Target, 4-hydroxy-3-methylbut-2-en-1-yl diphosphate synthase from Nitrososphaerota (possibly a single domain): MDPRVKKAVAAKIDEAISNADEVYRIQSKLGIAGGADFAFGIAIGRIYNSFHYQTRRILGRNATAAEFSEFLSLLSSRTPEIRRAFSK

Starting nanobody: QVQLQESGGGLVQAGGSLRLSCAASGSFFSILVSGWYRQAPGKQRELVAHSDIFGNTDYADSVKGRFTISRDNAKNTVYLQMNSLKPEDTAVYYCNAHALGRGGYIPQYWGQGTQVTVSS

Predicted starting complex, target first:
């Protein structure tokens, strides 16, 4: 994974952790009863979209399978941290 | 929660072919990326090939043109067709997968490995 893409994705993960309450507010306003799992899913979706967006913006192309594998490894290593932000 | 079962390894003469299979079973929604890694005695494990749900494939330079990764999503199985095998392809071959599980969790799984031995 390009170091610039990796840095942007890491920052998005940090943002998702820091702003967990914002996701809960959205879920509440929409009347969605999915609990912490739904909110976590929103956070993962934002991080996933950021990976593709940053790859296209920085590299001018779609991610390779190897880059996607590395992204999934990064996401997996940070998942306990992200889950804790939504399981309070 | 996910088990990866490898098959198709064995002994083959140089110039021969083998087809490795890796079937995923257990509790998951989707396999996002599958791949093959190999480790020869005294060497570090190295990537051989990746395949993702978007149809992208990647290969190590040492196997390009000789190996082909493919997937059968209905069977949750990934294949590695190995042609024009060389003695330097001798290694334990490991299946690897990133699987989408419950709650948006995406863990990585490894198979036990299958031995490929290429005799000269």
């Amino acid at each position: 994974m390009d170091p610039r893409v990796k840095k942007a994705v890491a920052a998005k993960i940090d943002e998702a952790i820091s702003n967990a309450d914002e996701v809960y507010r959205i879920q509440s306003k929409l009347g969605i009863a999915g609990g912490a799992d739904f909110a976590f899913g929103i956070a993962i979706g934002r991080i996933y979209n950021s990976f593709h967006y940053q790859t296209r913006r920085i590299l001018g192309r779609n991610a390779t399978a190897a880059e996607f594998s590395e992204f999934l490894s990064l996401l997996s290593s940070r998942t306990p941290e992200i889950r804790r932000a939504f399981s309070k | 929660q996910v088990q990866l079962q490898e098959s198709g390894g064995g002994l083959v003469q140089a110039g021969g072919s083998l087809r490795l299979s890796c079937a995923a079973s257990g509790s998951f929604f989707s396999i996002l990326v599958s791949g093959w890694y190999r480790q020869a005695p005294g060497k570090q494990r190295e990537l051989v090939a990746h395949s993702d749900i978007f149809g992208n494939t990647d290969y190590a330079d040492s196997v390009k043109g000789r190996f082909t990764i493919s997937r059968d999503n209905a069977k949750n199985t990934v294949y590695l067709q190995m042609n024009s095998l060389k003695p330097e392809d001798t290694a334990v071959y490991y299946c690897n997968a990133h699987a989408l599980g419950r709650g948006g969790y995406i863990p990585q799984y490894w198979g036990q490995g299958t031995q490929v031995t290429v005799s000269s």

The site was a mostly helical surface. The nanobody's CDR2 loop covered target Ala65 and Ala66, CDR1 lay against Phe68, Ser69 and Leu72, and CDR3 extended from Ser69 to Thr79. Residues are numbered sequentially along each chain, not by an antibody scheme. All structures and outcomes below are predictions from a structural model, plausible but untested by experiment.

## Round 1: positions 50 and 103

The binder received His50→Val in CDR2 and Gly103→Arg in CDR3. His50 had rested on target Ala65, Ala66 and Ser69, while Gly103 grazed Asp37 and Phe40. The pair was predicted to stabilize the complex and was carried forward.

Val50 kept the alanine contacts, a reasonable match for a small nonpolar side chain. Arg103 formed a salt bridge with target Asp37 and a backbone hydrogen bond to Arg83, despite the latter's like charge. Binder Asp58 also gained a hydrogen bond to target Thr64. Either mutation could have supplied the gain.

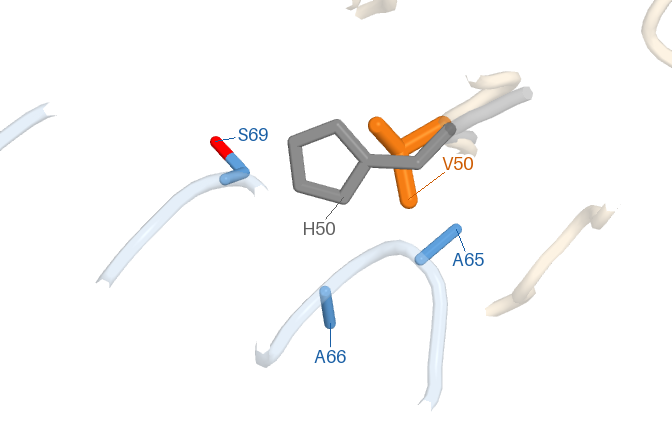
His50→Val beside target Ala65, Ala66 and Ser69, with the old side chain gray, the new one orange and the target's residues blue. Here and below, any dashes link polar atoms that lie close in one sampled model; the text goes by what most predictions agree on, which may be fewer bonds.

## Round 2: positions 33 and 52

Val33→Asp altered a CDR1 residue packed against target Phe68, Ser69 and Leu72, and Asp52→Asn a CDR2 residue against Ala65 and Phe68. This variant was predicted to bind far worse and had no reliable placement on the target. Burying a charge at position 33 was a plausible cause, though Asn52 may have contributed.

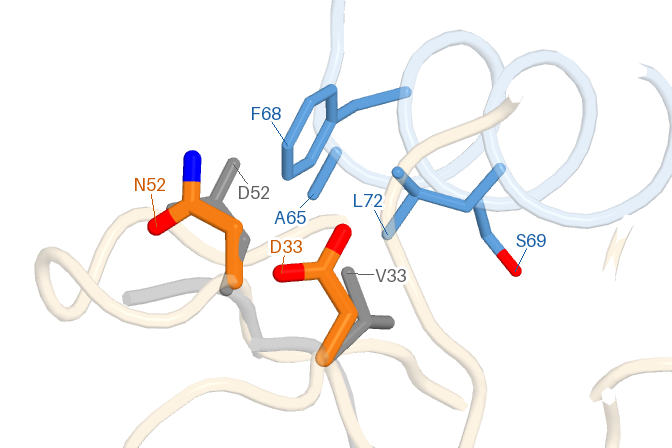
Val33→Asp and Asp52→Asn, laid onto the earlier pose, with target Ala65, Phe68, Ser69 and Leu72.

## Round 3: position 58

Asp58→Arg replaced a CDR2 residue that hydrogen-bonded to target Thr64 and the backbone of Ala65 and Ala66. It was expected to hurt severely, and the model found no convincing pose. Those alanines begin a helix, where free backbone NH groups favor a negatively charged acceptor. Arginine presumably could not fill that role.

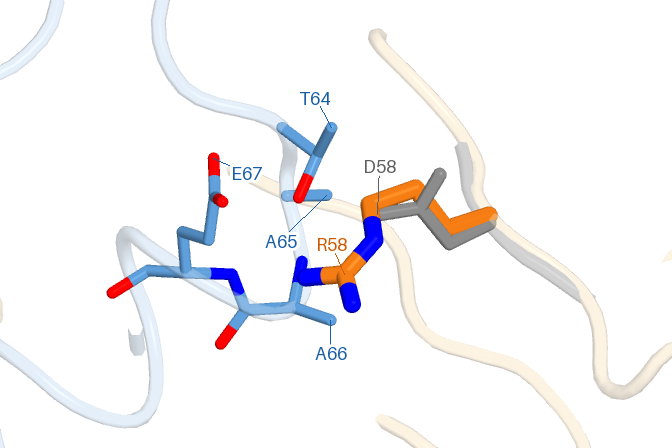
Asp58→Arg, laid onto the earlier pose, with target Thr64, Ala65, Ala66 and Glu67.

## Round 4: position 50

Val50→Gln changed the binder side chain resting on target Ala65 and Ala66. The model predicted strong destabilization, leaving the binding geometry uncertain. A flexible, polar amide probably fitted poorly against two methyl groups.

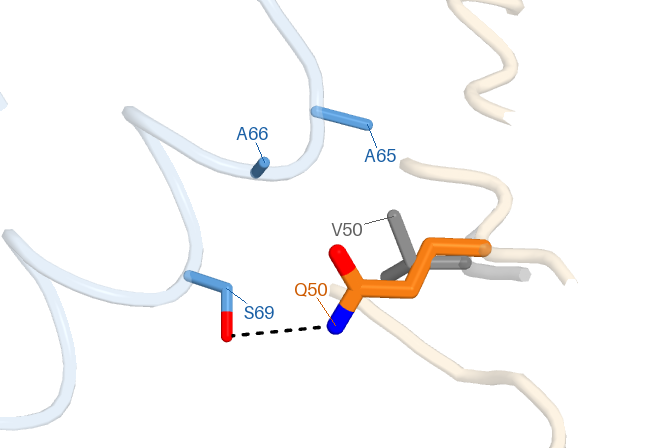
Val50→Gln beside target Ala65, Ala66 and Ser69.

## Round 5: positions 58 and 103

Asp58→Arg was combined with Arg103→Lys. The aspartate had bonded to target residues 64 to 66, and the arginine to Asp37 and Arg83. Predicted binding was far worse, with no dependable pose. Arg58 alone had done as much, so little could be learned about Lys103.

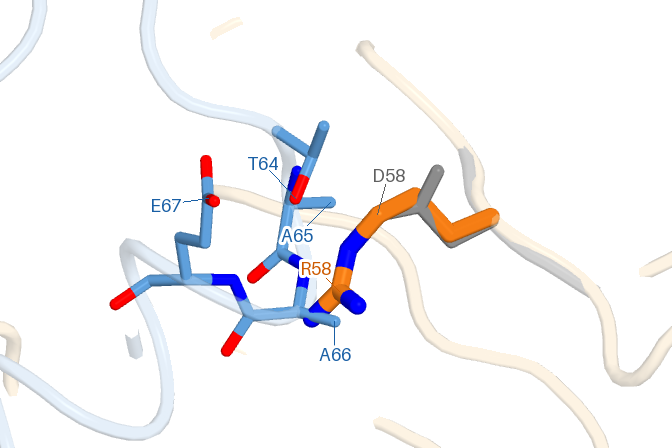
Asp58→Arg, superimposed on the earlier pose, near target Thr64, Ala65, Ala66 and Glu67.

## Round 6: positions 57, 103, 105 and 106

The mutations were Thr57→Lys in CDR2 and Arg103→Thr, Tyr105→Phe and Ile106→Glu in CDR3. On the target, Thr57 had brushed Ala65, Arg103 had engaged Asp37 and Arg83, Tyr105 had touched Thr79 and Arg83, and Ile106 had contacted Leu72 and Ser76. The set was predicted to destabilize the complex.

Thr103 lost the salt bridge and Glu106 lost the packing on target Leu72, while Lys57 remained peripheral. These losses may have outweighed Phe105's new contacts with target Ile44, Leu72, Leu75 and Ser76.

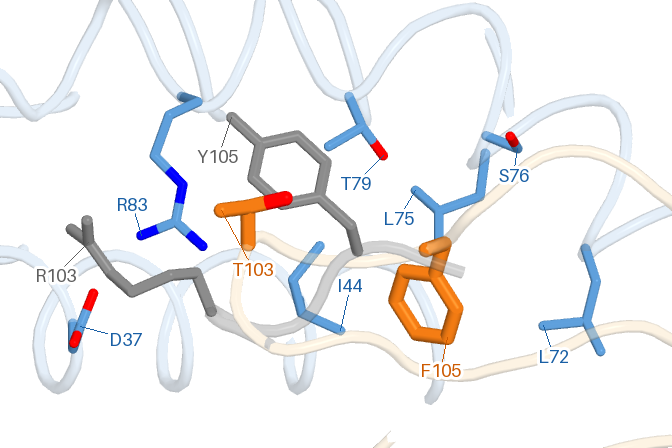
Tyr105→Phe and Arg103→Thr among target Asp37, Ile44, Leu72, Leu75, Ser76, Thr79 and Arg83.

## Round 7: positions 98 and 107

CDR3 received His98→Phe and Pro107→Lys. His98 had hydrogen-bonded to target Ser69 and packed against Leu72 and Ser73, whereas Pro107 only skimmed Ser76. Together they were expected to help, and the variant became the best design so far.

Phe98 gave up the hydrogen bond but kept the packing, and Lys107 stayed marginal. A less polar ring may have suited target Leu72, although removing the proline could also have mattered.

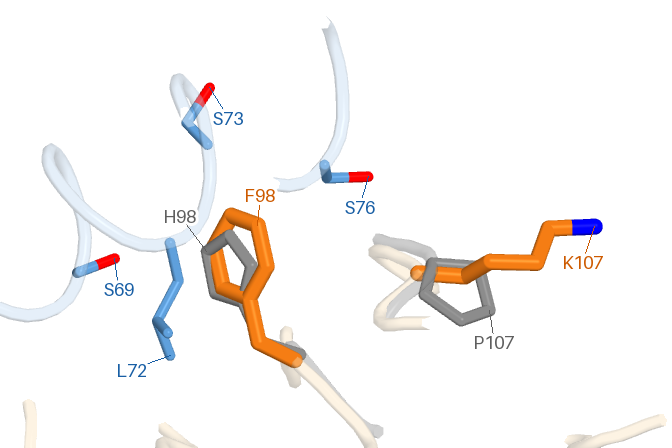
His98→Phe and Pro107→Lys with target Ser69, Leu72, Ser73 and Ser76.

## Round 8: position 33

Val33→Asp was made alone, at the binder's contact with target Phe68, Ser69 and Leu72. It was predicted to destabilize the complex greatly, and no credible pose emerged. The aspartate was thus sufficient without Asn52, probably because this largely nonpolar patch could not compensate a buried charge.

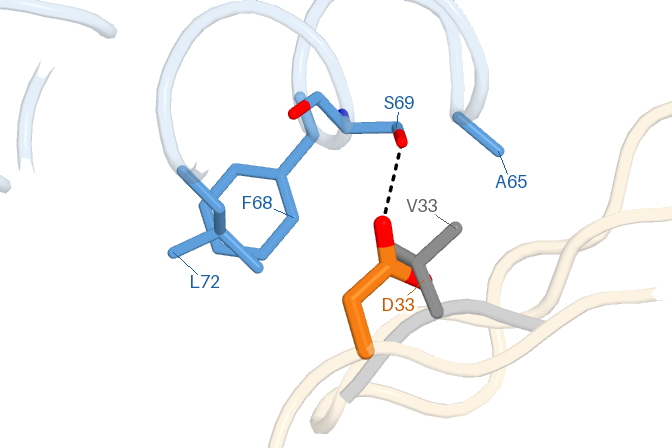
Val33→Asp near target Ala65, Phe68, Ser69 and Leu72.

## Round 9: position 32

Leu32→Glu replaced a CDR1 residue that leaned on target Leu72. Predicted binding was essentially unchanged, and the mutation was not kept. Glu32 hydrogen-bonded to target Tyr48 and packed against Phe68, while binder Arg103 lost its backbone bond to target Arg83. Gains and losses apparently balanced.

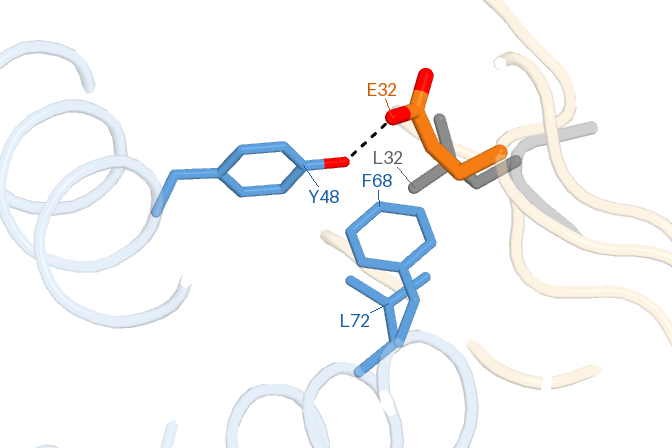
Leu32→Glu with target Tyr48, Phe68 and Leu72.

## Round 10: positions 50, 56, 103 and 105

This round combined Val50→Leu, Asn56→Gly, Arg103→Gly and Tyr105→Lys. The CDR2 residues had covered target Ala65, with Val50 also on Ala66. Arg103 had paired with target Asp37, and Tyr105 had rested on Thr79. The variant was predicted to bind worse.

Leu50 preserved the alanine contacts, but Gly56 hardly reached the target, Gly103 kept only the backbone bond to Arg83, and Lys105 had no stable partner. The lost salt bridge and packing were likely causes, though no mutation was isolated.

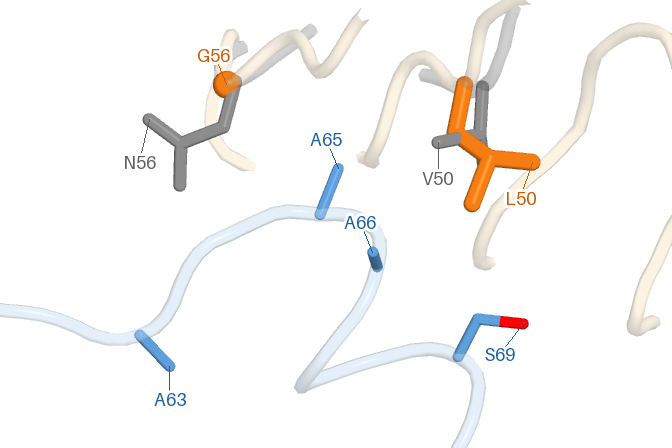
Val50→Leu and Asn56→Gly beside target Ala63, Ala65, Ala66 and Ser69.

## Round 11: position 104

Gly104→Phe added a side chain where CDR3 had only grazed target Phe40 and Arg83. It was predicted to stabilize the complex and was retained. Phe104 packed against target Asp37, Phe40 and Gly41, and binder Arg103 regained packing on Asp37. The ring probably filled the space beside Phe40 that Gly41, lacking a side chain, left open.

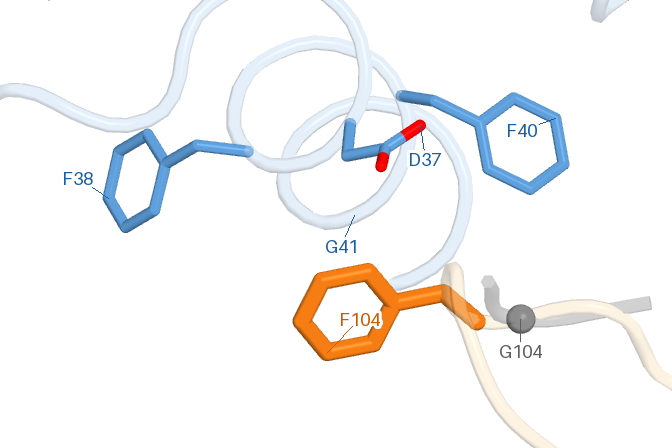
Gly104→Phe with target Asp37, Phe38, Phe40 and Gly41.

## Round 12: position 107

Lys107→Ala shortened a binder residue in marginal contact with target Ser76. The expected effect was neutral, and Lys107 stayed. Ala107 made no lasting contact, binder Phe54 lost its packing on target His52, and binder Ile106 lost its backbone bond to target Ser76. None of these seemed essential.

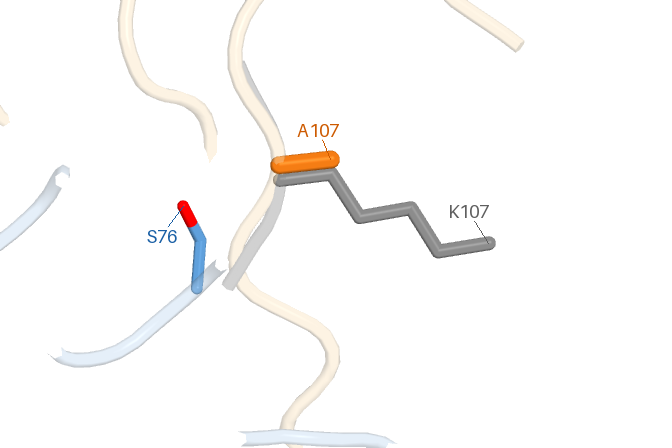
Lys107→Ala near target Ser76.

## Round 13: positions 54 and 104

Phe54→Leu in CDR2 and Phe104→Met in CDR3 replaced two rings. The first had packed against target Tyr48, His52 and Phe68, and the second against Asp37, Phe40 and Gly41. The pair was expected to hurt. Leu54 no longer held the target, and Met104 touched only Phe40. Broad aromatic faces seemed to cover these patches better, but the two effects could not be separated.

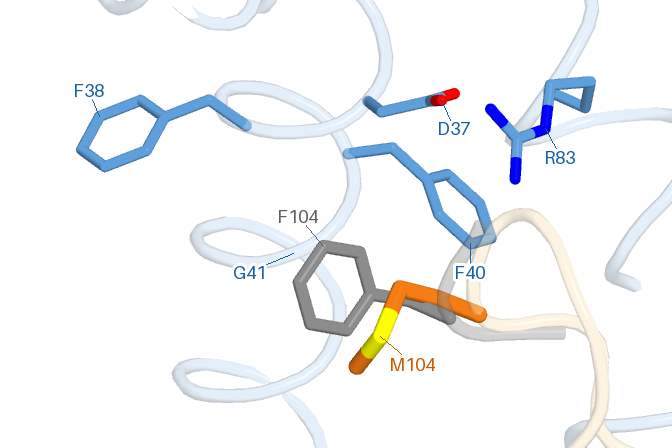
Phe104→Met with target Asp37, Phe38, Phe40, Gly41 and Arg83.

## Round 14: positions 29, 99, 101 and 105

Phe29→Arg in CDR1 accompanied Ala99→Val, Gly101→Leu and Tyr105→Leu in CDR3. Only Tyr105 had consistently touched the target, packing against Thr79 and Arg83 and hydrogen-bonding to the latter. The variant was predicted to bind better, and all four mutations were carried forward.

Leu105 only brushed those residues, and the other three remained off the interface. Binder Phe54 and Ile106 also lost their packing on target His52 and Leu72, respectively. The contacts did not explain the improvement.

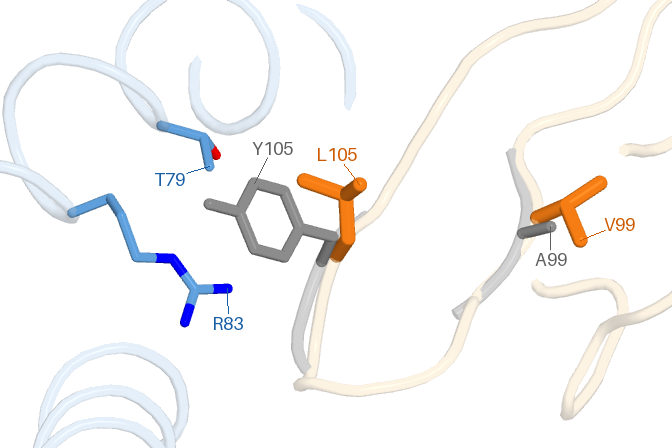
Tyr105→Leu and Ala99→Val, shown with target Thr79 and Arg83.

## Round 15: positions 33, 50, 54 and 104

The binder received Val33→Asn, Val50→Ile, Phe54→Asn and Phe104→Ile. On the target, Val33 had covered Phe68, Ser69 and Leu72, Val50 the two alanines, Phe54 Tyr48 and Phe68, and Phe104 the patch around Phe40. A large destabilization was predicted, and the nanobody could not be placed with confidence. Disturbing so much nonpolar packing at once was the likely cause.

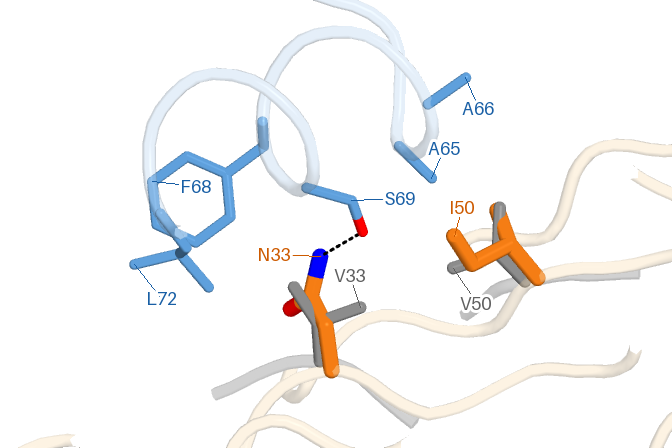
Val33→Asn and Val50→Ile beside target Ala65, Ala66, Phe68, Ser69 and Leu72.

## Round 16: position 107

Lys107→Leu revisited the binder residue skimming target Ser76. It made little difference to predicted binding and was not adopted. Leu107 was equally peripheral, and binder Phe54 lost its contact with target Tyr48. Since lysine, alanine and leucine performed alike, the charge here appeared unimportant.

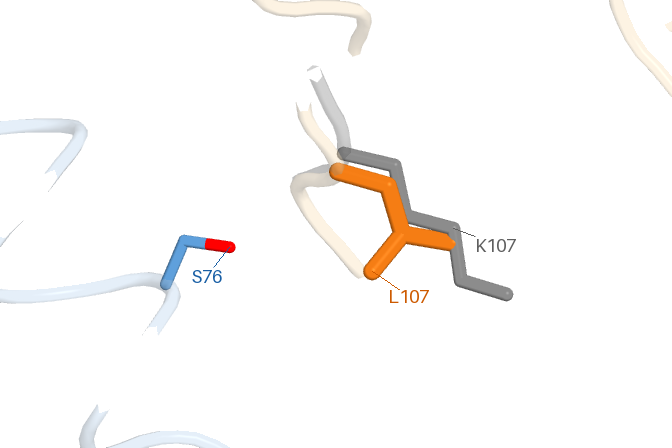
Lys107→Leu near target Ser76.

## Round 17: positions 58 and 103

Asp58→Asn and Arg103→Ala neutralized two binder residues, one bonded to target residues 64 to 66 and the other salt-bridged to Asp37. This was expected to hurt badly, and no trustworthy pose resulted. Other variants lacking the salt bridge had kept a pose, which implicated Asn58 without proving it. Even a similarly sized amide may not replace the carboxylate.

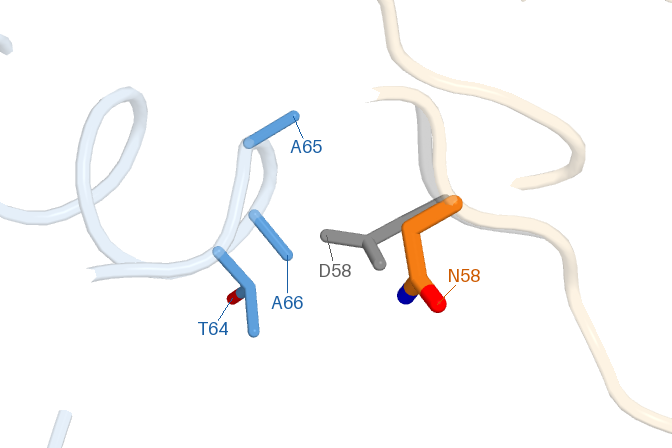
Asp58→Asn, laid onto the earlier pose, with target Thr64, Ala65 and Ala66.

## Round 18: position 98

Phe98→Arg replaced the CDR3 ring lying on target Leu72 and Ser73. The variant was predicted to bind much worse, with its position unresolved. Histidine and phenylalanine had both been accommodated, suggesting that this spot suited a compact ring better than a long, charged chain.

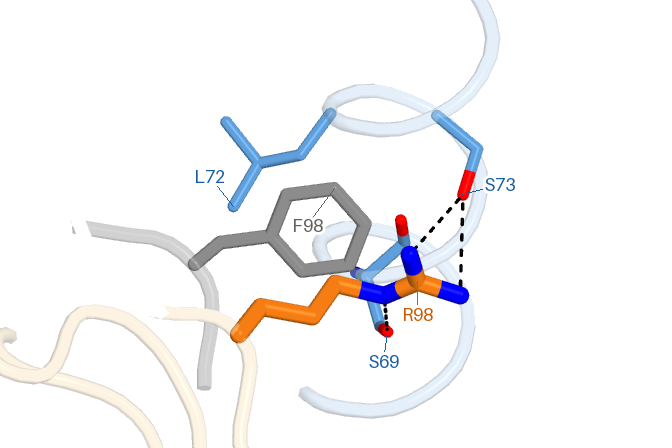
Phe98→Arg with target Ser69, Leu72 and Ser73.

## Round 19: position 58

Asp58→Tyr changed the binder residue hydrogen-bonded to target Thr64, Ala65 and Ala66. It was predicted to destabilize the complex severely and yielded no reliable pose. Like arginine and asparagine, tyrosine lacked the negative charge that this helix end appeared to need.

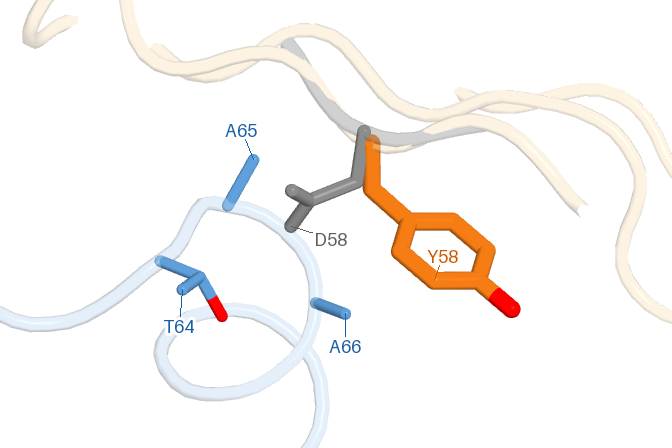
Asp58→Tyr, superimposed on the earlier pose, near target Thr64, Ala65 and Ala66.

## The resulting design and the target's preferences

The best design overall came from round 14: QVQLQESGGGLVQAGGSLRLSCAASGSFRSILVSGWYRQAPGKQRELVAVSDIFGNTDYADSVKGRFTISRDNAKNTVYLQMNSLKPEDTAVYYCNAFVLLRRFLIKQYWGQGTQVTVSS

It carried Phe29→Arg, His50→Val, His98→Phe, Ala99→Val, Gly101→Leu, Gly103→Arg, Gly104→Phe, Tyr105→Leu and Pro107→Lys. It was predicted to bind far better than the starting nanobody, although its modelled interface was only moderately confident.

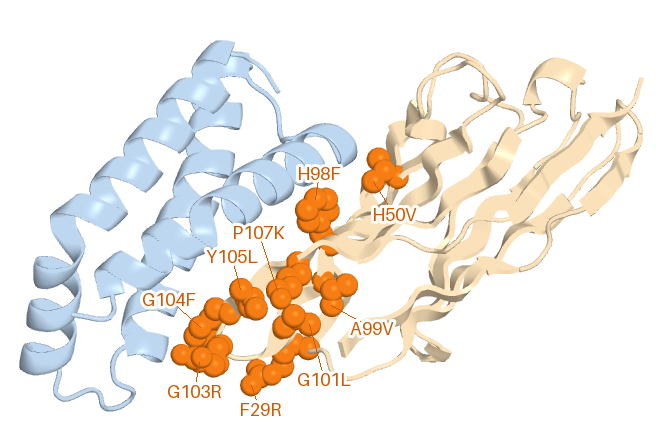
The whole final complex, with the target pale blue, the binder pale orange and the side chains that differ from the start as orange spheres.

The predictions favored a short, acidic side chain at binder position 58, where aspartate met target Thr64 and the backbone of Ala65 and Ala66. They also favored a nonpolar center, with binder Val50 on those alanines, Val33 on target Phe68 and Leu72, and Phe98 on target Leu72 and Ser73. An aromatic ring at binder position 104, against target Phe40 and Gly41, gave the only gain traced to a single mutation. Binder Arg103 opposite target Asp37, and binder Phe54 against target Tyr48 and Phe68, were supported only by combined changes.

Binder positions 32 and 107 tolerated the substitutions tried. The changes to avoid, according to the predictions, were replacing Asp58, placing a charge at position 33 or 98, and introducing a long polar side chain at position 50.